# Shaping a nanobody against a bacterial DUF1643 protein

The starting design is a nanobody that sets all three binding loops (CDRs) and part of its framework against a bacterial DUF1643 domain-containing protein.

Target: MIQTAIISDCQQYRYELRRVWDDTKPLALFIGLNPSTADAETDDNTSRVCINYAKRWGYGGLLLGNLFAFRSTDQSALYTASDPVGSDNDAWLRRLQAEAAIVICAWSATGSYRNRDKAVLGFLHNPHCLTKLKSGYPGHPLYKSADLQPVPYER

Starting design: EVQLVESGGGVVQPGRSLRLSCAASGFNLSLYDMHWVRQAPGKGLEWIGNIVFGDVTDYNPSLKSLVTISRDDSTNTLYLQMNSLRAEDTAIYYCARAEGSFGDLAYWGKGTLVTVSS

Computed backbone of the complex, before any changes:
Amino acid sequence: MIQTAIISDCQQYRYELRRVWDDTKPLALFIGLNPSTADAETDDNTSRVCINYAKRWGYGGLLLGNLFAFRSTDQSALYTASDPVGSDNDAWLRRLQAEAAIVICAWSATGSYRNRDKAVLGFLHNPHCLTKLKSGYPGHPLYKSADLQPVPYER
Amino acid sequence: EVQLVESGGGVVQPGRSLRLSCAASGFNLSLYDMHWVRQAPGKGLEWIGNIVFGDVTDYNPSLKSLVTISRDDSTNTLYLQMNSLRAEDTAIYYCARAEGSFGDLAYWGKGTLVTVSS
């Protein structure tokens, strides 16, 4: 099993989390809001749920990217950071999308902060989501039915 | 210290309405995504909805109950309005504060029990 993460030299940004359990099968990319505690060796609740969805759908691995690469366990810090996106994040998201067979958007309404969701959607090809919230934003994966299937996402 | 205290639960007849409150202390509610989650007896946790930056609300599209989330910044209180309650809405209701990516919920209240019974 591959368990890696790409973290900036300054340690403030996580651009990629990677988990591969079957290298003969394609990868699924989830794009969330921003990183929390998961790293190369440790999963959090969100990464575990995303792994389980990818396994149920028949994928061999999980890639996690984020609208904002800034690492924080305190959401309010996102709003005070001078550069919450991270200078390399768009380049990493484009690379991750190119490697993935499917892209799942999962950032909720908070992803509209600084119009970041629009910027990323502008370069995504055929994005999907687990749920489209009543407001039209793509829902997060926690505390949802394990039986959900990806659906095409248009905002 | 971050604290969340739910209240307003109890026994209610089917078809009635109920408003739950979540009093927050130790932080400013308006700076965080706040969530309601419930757990029916013998079932897993089920996300109800949230209220996020700019007071935008969203709800689990799988829920058939009529619910509305709001908050009052002057009292630092989160609300869940539930209408047309049914027996399947019987659950412990929790408010929670999100931390980090994908709405990870790090701080939870103790919950308030709602029983819908005829």

Numbering is sequential along each chain, with no antibody scheme applied. All structures and binding effects are computed, and none has been checked by experiment.

In CDR1, Y32 and D33 hydrogen-bond to the target around Q75. In CDR2, V52 and V56 rest on target A109, and D58 holds the target loop around S135. CDR3 tucks F102 among mostly nonpolar residues, while framework L45, W47 and W108 gather around target Y143. Each design is compared with the template, the best design so far.

## Design 1

What happens with D to W at position 58 and S to Y at position 101?

Prediction: Computed binding goes down sharply, and the template stays.

D58 hydrogen-bonds to the backbone of target K134 and S135, and S101 to target N34 and N66. Large rings may not fit these polar sites, but the variant cannot be placed reliably, and either change could be responsible.

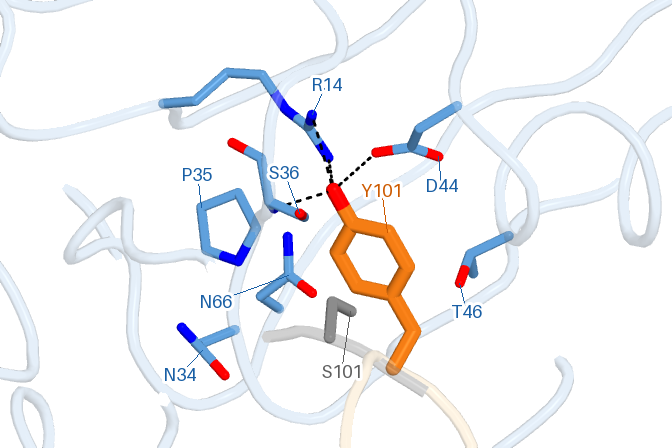
S to Y at position 101 near target N34 and N66, with the old side chain gray, the new one orange and target residues blue. Only one of the repeated predictions is pictured each time, with dashes for its possible hydrogen bonds; the discussion ignores those that don't recur across predictions.

## Design 2

How does F to V at position 53 fare?

Prediction: Predicted affinity is higher, and this becomes the template.

In CDR2, F53 lies against target Y79, whereas the smaller valine only grazes Y79 and Q75. The ring appears dispensable, though the contacts do not explain the gain.

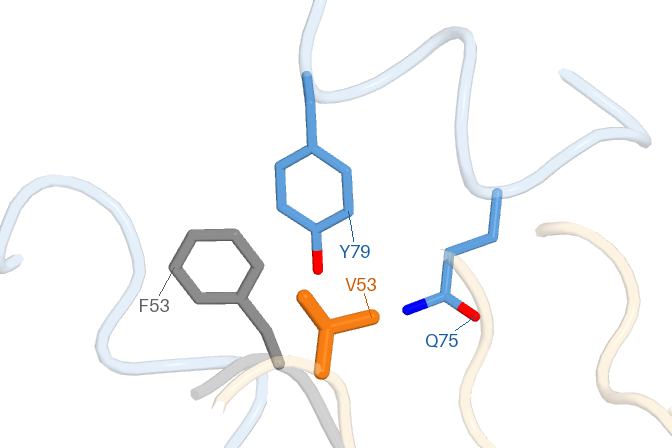
F to V at position 53 beside target Q75 and Y79.

## Design 3

What about D to N at position 33, H to S at position 35 and G to H at position 100?

Prediction: This is a poorer predicted binder and is set aside.

D33 hydrogen-bonds to target Q75 and T110, H35 brushes target H140, and G100 sits near target N34 and T73. No dependable pose emerges. Losing aspartate's charge or crowding the glycine site might contribute.

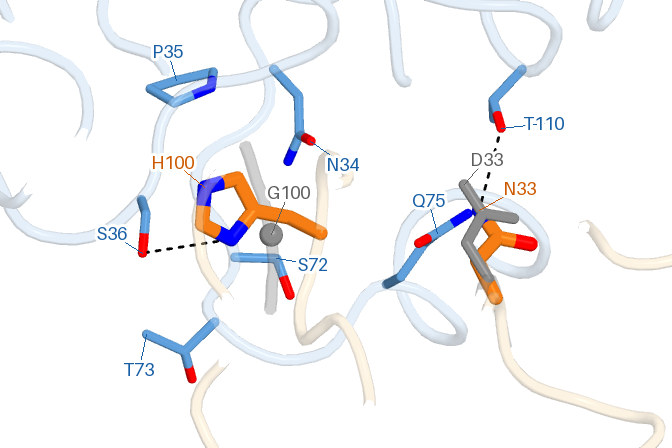
G to H at position 100 and D to N at position 33 among target N34, T73, Q75 and T110.

## Design 4

Where do Y to E at position 32, D to S at position 58 and S to T at position 101 lead?

Prediction: Predicted affinity decreases greatly, so the template holds.

Y32 both hydrogen-bonds to and leans on target D74 and S76. Glutamate removes the ring and could repel D74. The bonds from D58 and S101 are also at risk, and with the pose uncertain, the causes stay tangled.

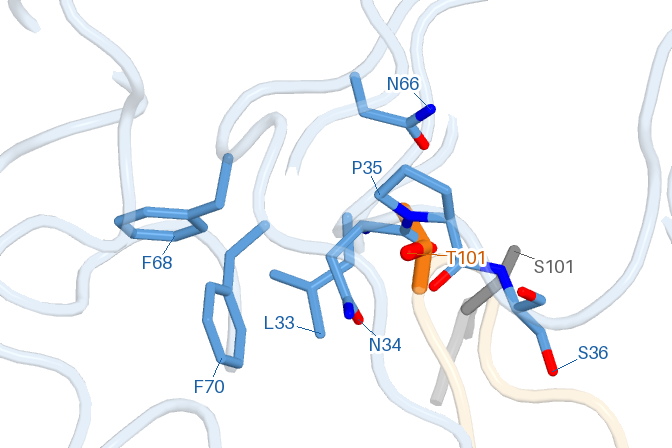
S to T at position 101, overlaid on the earlier pose, near target N34 and N66.

## Design 5

What follows from Y to D at position 32 with D to Y at position 104?

Prediction: Predicted affinity is far lower, and neither change is kept.

An acid again replaces the ring beside target D74. In CDR3, tyrosine removes a like charge near target D44 but may sacrifice D104's hydrogen bond to target T46. The new contacts cannot be read with confidence.

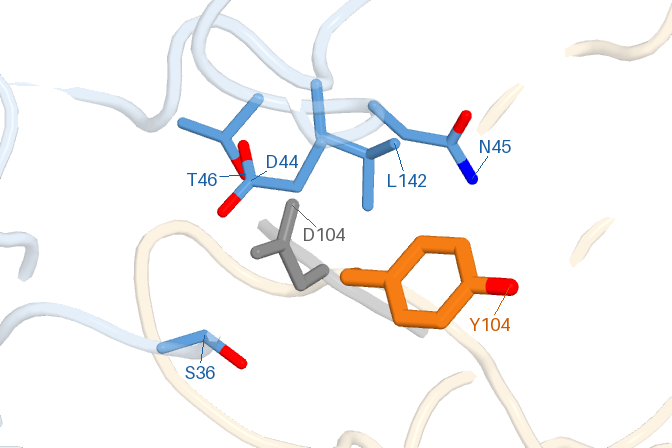
D to Y at position 104 near target S36, D44 and T46.

## Design 6

What does V to S at position 52 do?

Prediction: It gives a much poorer predicted binder, so valine stays.

V52 makes a nonpolar contact with target A109, and the serine variant finds no convincing pose. Because this change stands alone, it suggests that hydrophobic packing here matters.

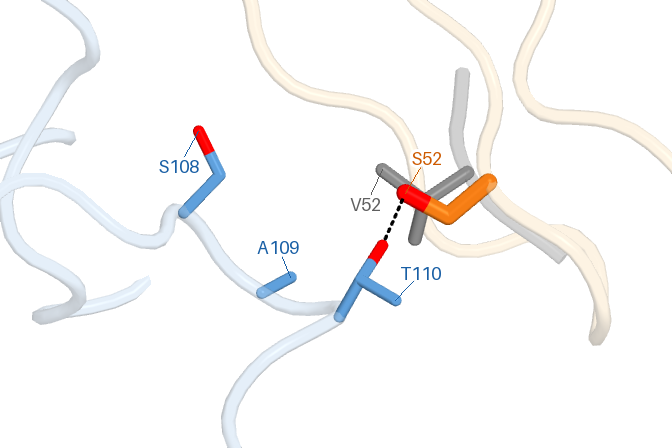
V to S at position 52 beside target S108, A109 and T110.

## Design 7

How about V to Y at position 52, D to Q at position 58 and D to Y at position 104?

Prediction: Computed binding goes down steeply, leaving the template in place.

Tyrosine may be too bulky where V52 meets target A109, while the other changes could disturb hydrogen bonds to target S135 and T46. Without a trustworthy pose, these remain guesses.

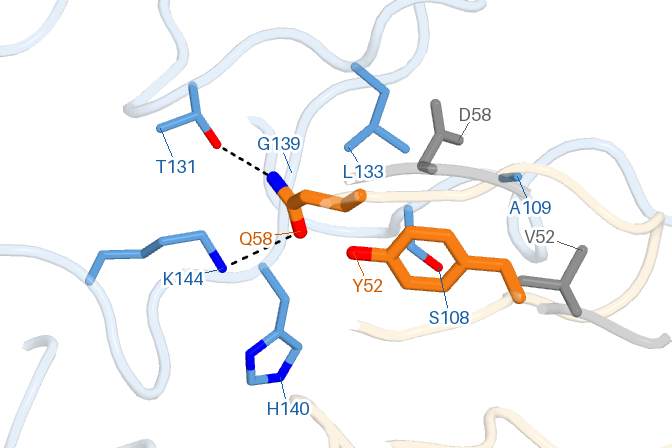
D to Q at position 58 and V to Y at position 52 near target A109 and L133.

## Design 8

What comes of E to S at position 99?

Prediction: Predicted affinity increases greatly, and serine joins the template.

Both side chains rest against target T73, so the contacts offer no explanation. One possibility is that a small neutral residue spares CDR3 the cost of stripping water from an unpaired charge.

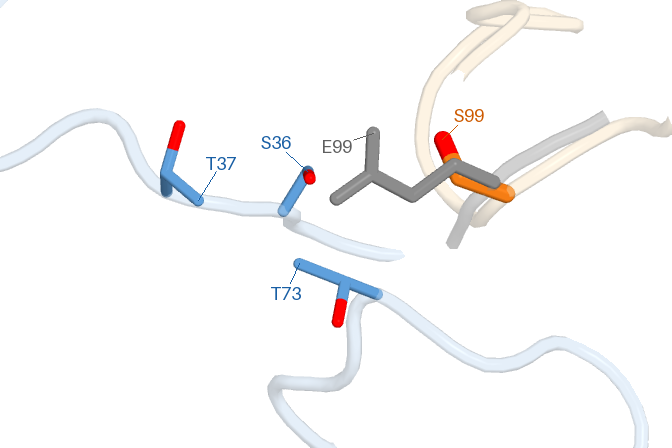
E to S at position 99 near target S36, T37 and T73.

## Design 9

Does G to I at position 54 make a difference?

Prediction: Computed binding is about the same, and the template keeps glycine.

G54 has no lasting target contact. Isoleucine just reaches target A109 and S112, perhaps too lightly to matter.

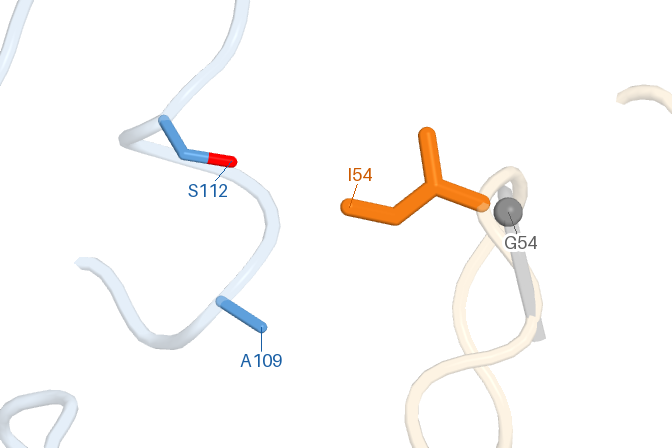
G to I at position 54 near target A109 and S112.

## Design 10

What results from D to G at position 55, V to I at position 56 and A to G at position 106?

Prediction: This is a better predicted binder, and all three changes carry forward.

Positions 55 and 106 make no steady contact before or after. I56 stays against target A109 with a larger nonpolar side chain. Meanwhile, S99 trades packing on target T73 for a backbone hydrogen bond with target D74. The glycines may let the loops resettle, but no single change can be credited.

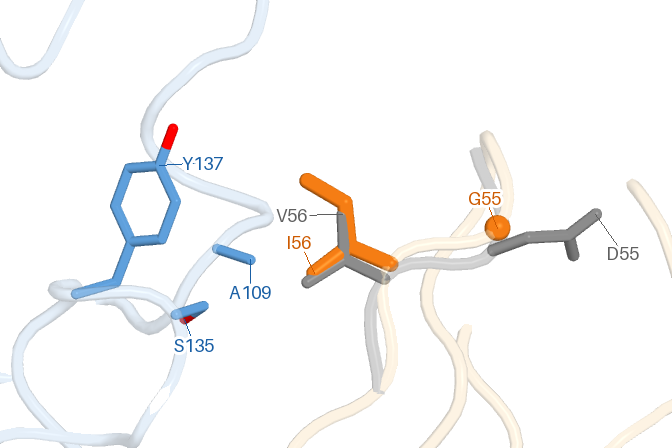
V to I at position 56 and D to G at position 55, with target A109, S135 and Y137.

## Design 11

How does G to I at position 54 fare alongside Y to Q at position 59?

Prediction: Computed binding goes up, and the pair enters the template.

I54 skims target S112, Q59 brushes target L133 as tyrosine does, and S101 gains packing against target N34. Design 9 might point to glutamine as the cause, but the neighboring residues have since changed, so the credit remains open.

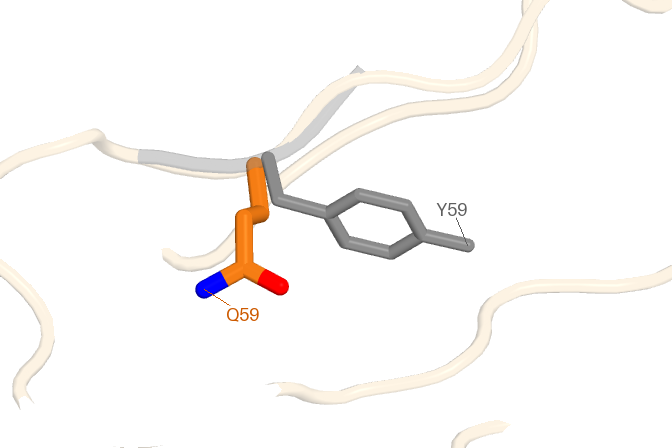
Y to Q at position 59, with no target residue near enough to draw.

## Design 12

What is the effect of G to D at position 103?

Prediction: Predicted affinity is essentially unchanged, so glycine remains.

G103 lightly touches target T46, H140 and L142, while aspartate settles against H140. S101 swaps packing on target N34 for a bond to its backbone. Gains and losses may cancel.

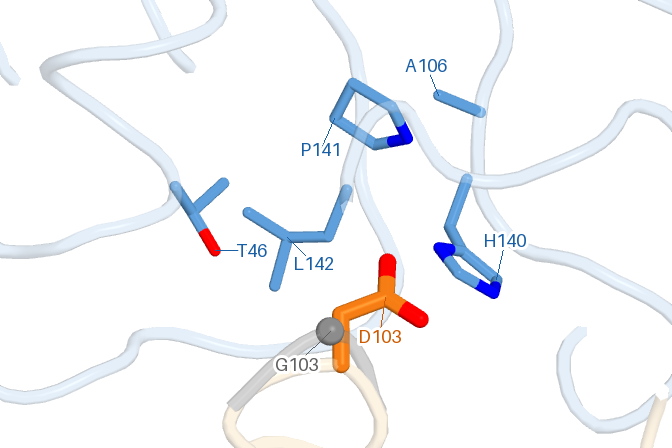
G to D at position 103 near target T46, H140 and L142.

## Design 13

What does D to S at position 58 do by itself?

Prediction: Predicted affinity is lower, and aspartate is retained.

Serine still meets target L133 and bonds to S135, but loses aspartate's hydrogen bonds to the K134 and S135 backbone. A carboxylate is well suited to accepting bonds from backbone NH groups. New packing elsewhere, on target Y137, K134 and K144, apparently cannot compensate.

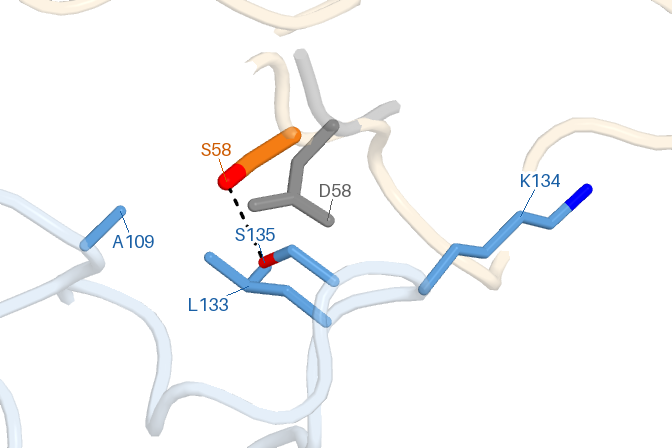
D to S at position 58 beside target L133, K134 and S135.

## Design 14

Where does S to K at position 99 lead?

Prediction: Computed binding holds roughly level, and serine stays.

In this template, position 99 bonds backbone to backbone with target Q75. Lysine preserves that link, which may explain the tolerance. Binder N60 gains contact with target K144, while G100 loses its backbone bond to target T73.

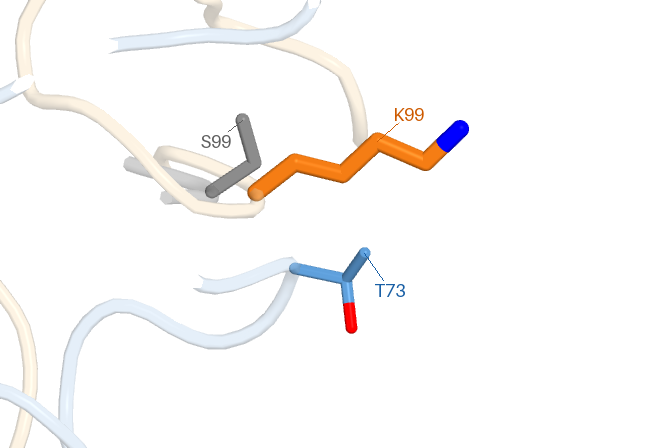
S to K at position 99 near target T73.

## Design 15

What about D to E at position 58 with S to N at position 99?

Prediction: The result is a far poorer predicted binder, which is dropped.

N99 keeps the backbone bond to target Q75. The longer E58 still bonds to target S135 and reaches S108 and A109, but lets go of the K134 and S135 backbone. The echo of design 13 suggests that reach matters as well as charge, although asparagine may contribute.

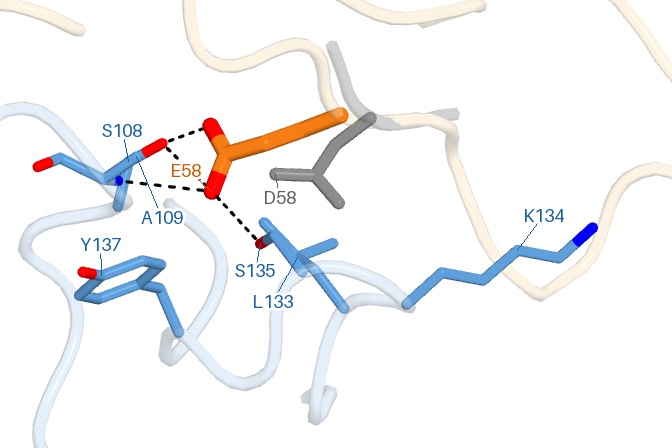
D to E at position 58 among target S108, A109, K134 and S135.

## Design 16

What happens with H to Q at position 35?

Prediction: Predicted affinity decreases, and histidine is kept.

H35 in CDR1 has no steady target contact here, and glutamine only grazes target H140. Yet the backbone bonds from S99 to target Q75 and from G100 to target N34 disappear, suggesting that histidine supports CDR3 indirectly.

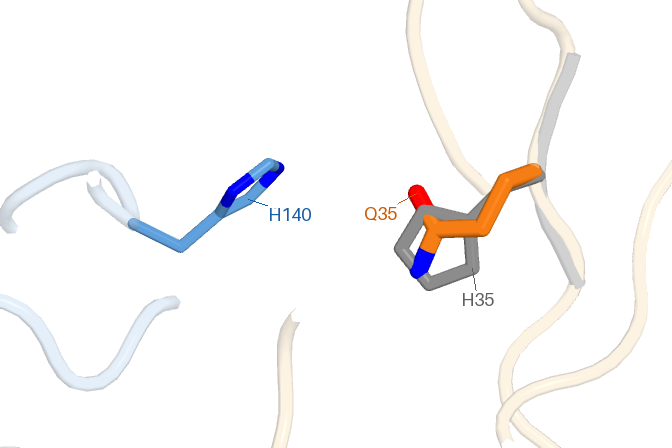
H to Q at position 35 near target H140.

## What this target wants

Design 11 is the best overall, a far better predicted binder than the start, with a confidently modelled interface. It carries V53, I54, G55, I56, Q59, S99 and G106.

Final design: EVQLVESGGGVVQPGRSLRLSCAASGFNLSLYDMHWVRQAPGKGLEWIGNIVVIGITDQNPSLKSLVTISRDDSTNTLYLQMNSLRAEDTAIYYCARASGSFGDLGYWGKGTLVTVSS

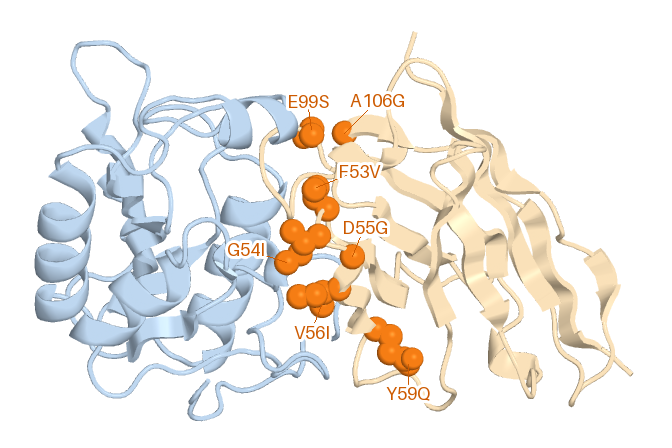
The final complex, with the target pale blue, the binder pale orange and side chains that differ from the start as orange spheres.

The predictions favor a compact hydrophobic residue at binder position 52 against target A109, aspartate at 58 for the target backbone at K134 and S135, and histidine at 35. They prefer valine to phenylalanine at 53 and serine to glutamate at 99, where lysine is also tolerated.

The favored interface retains aromatic Y32 and acidic D33 around target Q75, small G100 and S101 by target N34, and D104, now bonded to target S36. These positions are only changed in combinations, so their individual needs are less certain. Hydrophobic L45, W47, L105 and W108 surround target Y143, and F102 now meets target S108 and H140, though none of these is varied.

The predictions argue against serine at 52, against shortening or lengthening D58 and, more tentatively, against acids at 32 and bulky rings at 100, 101 or 104.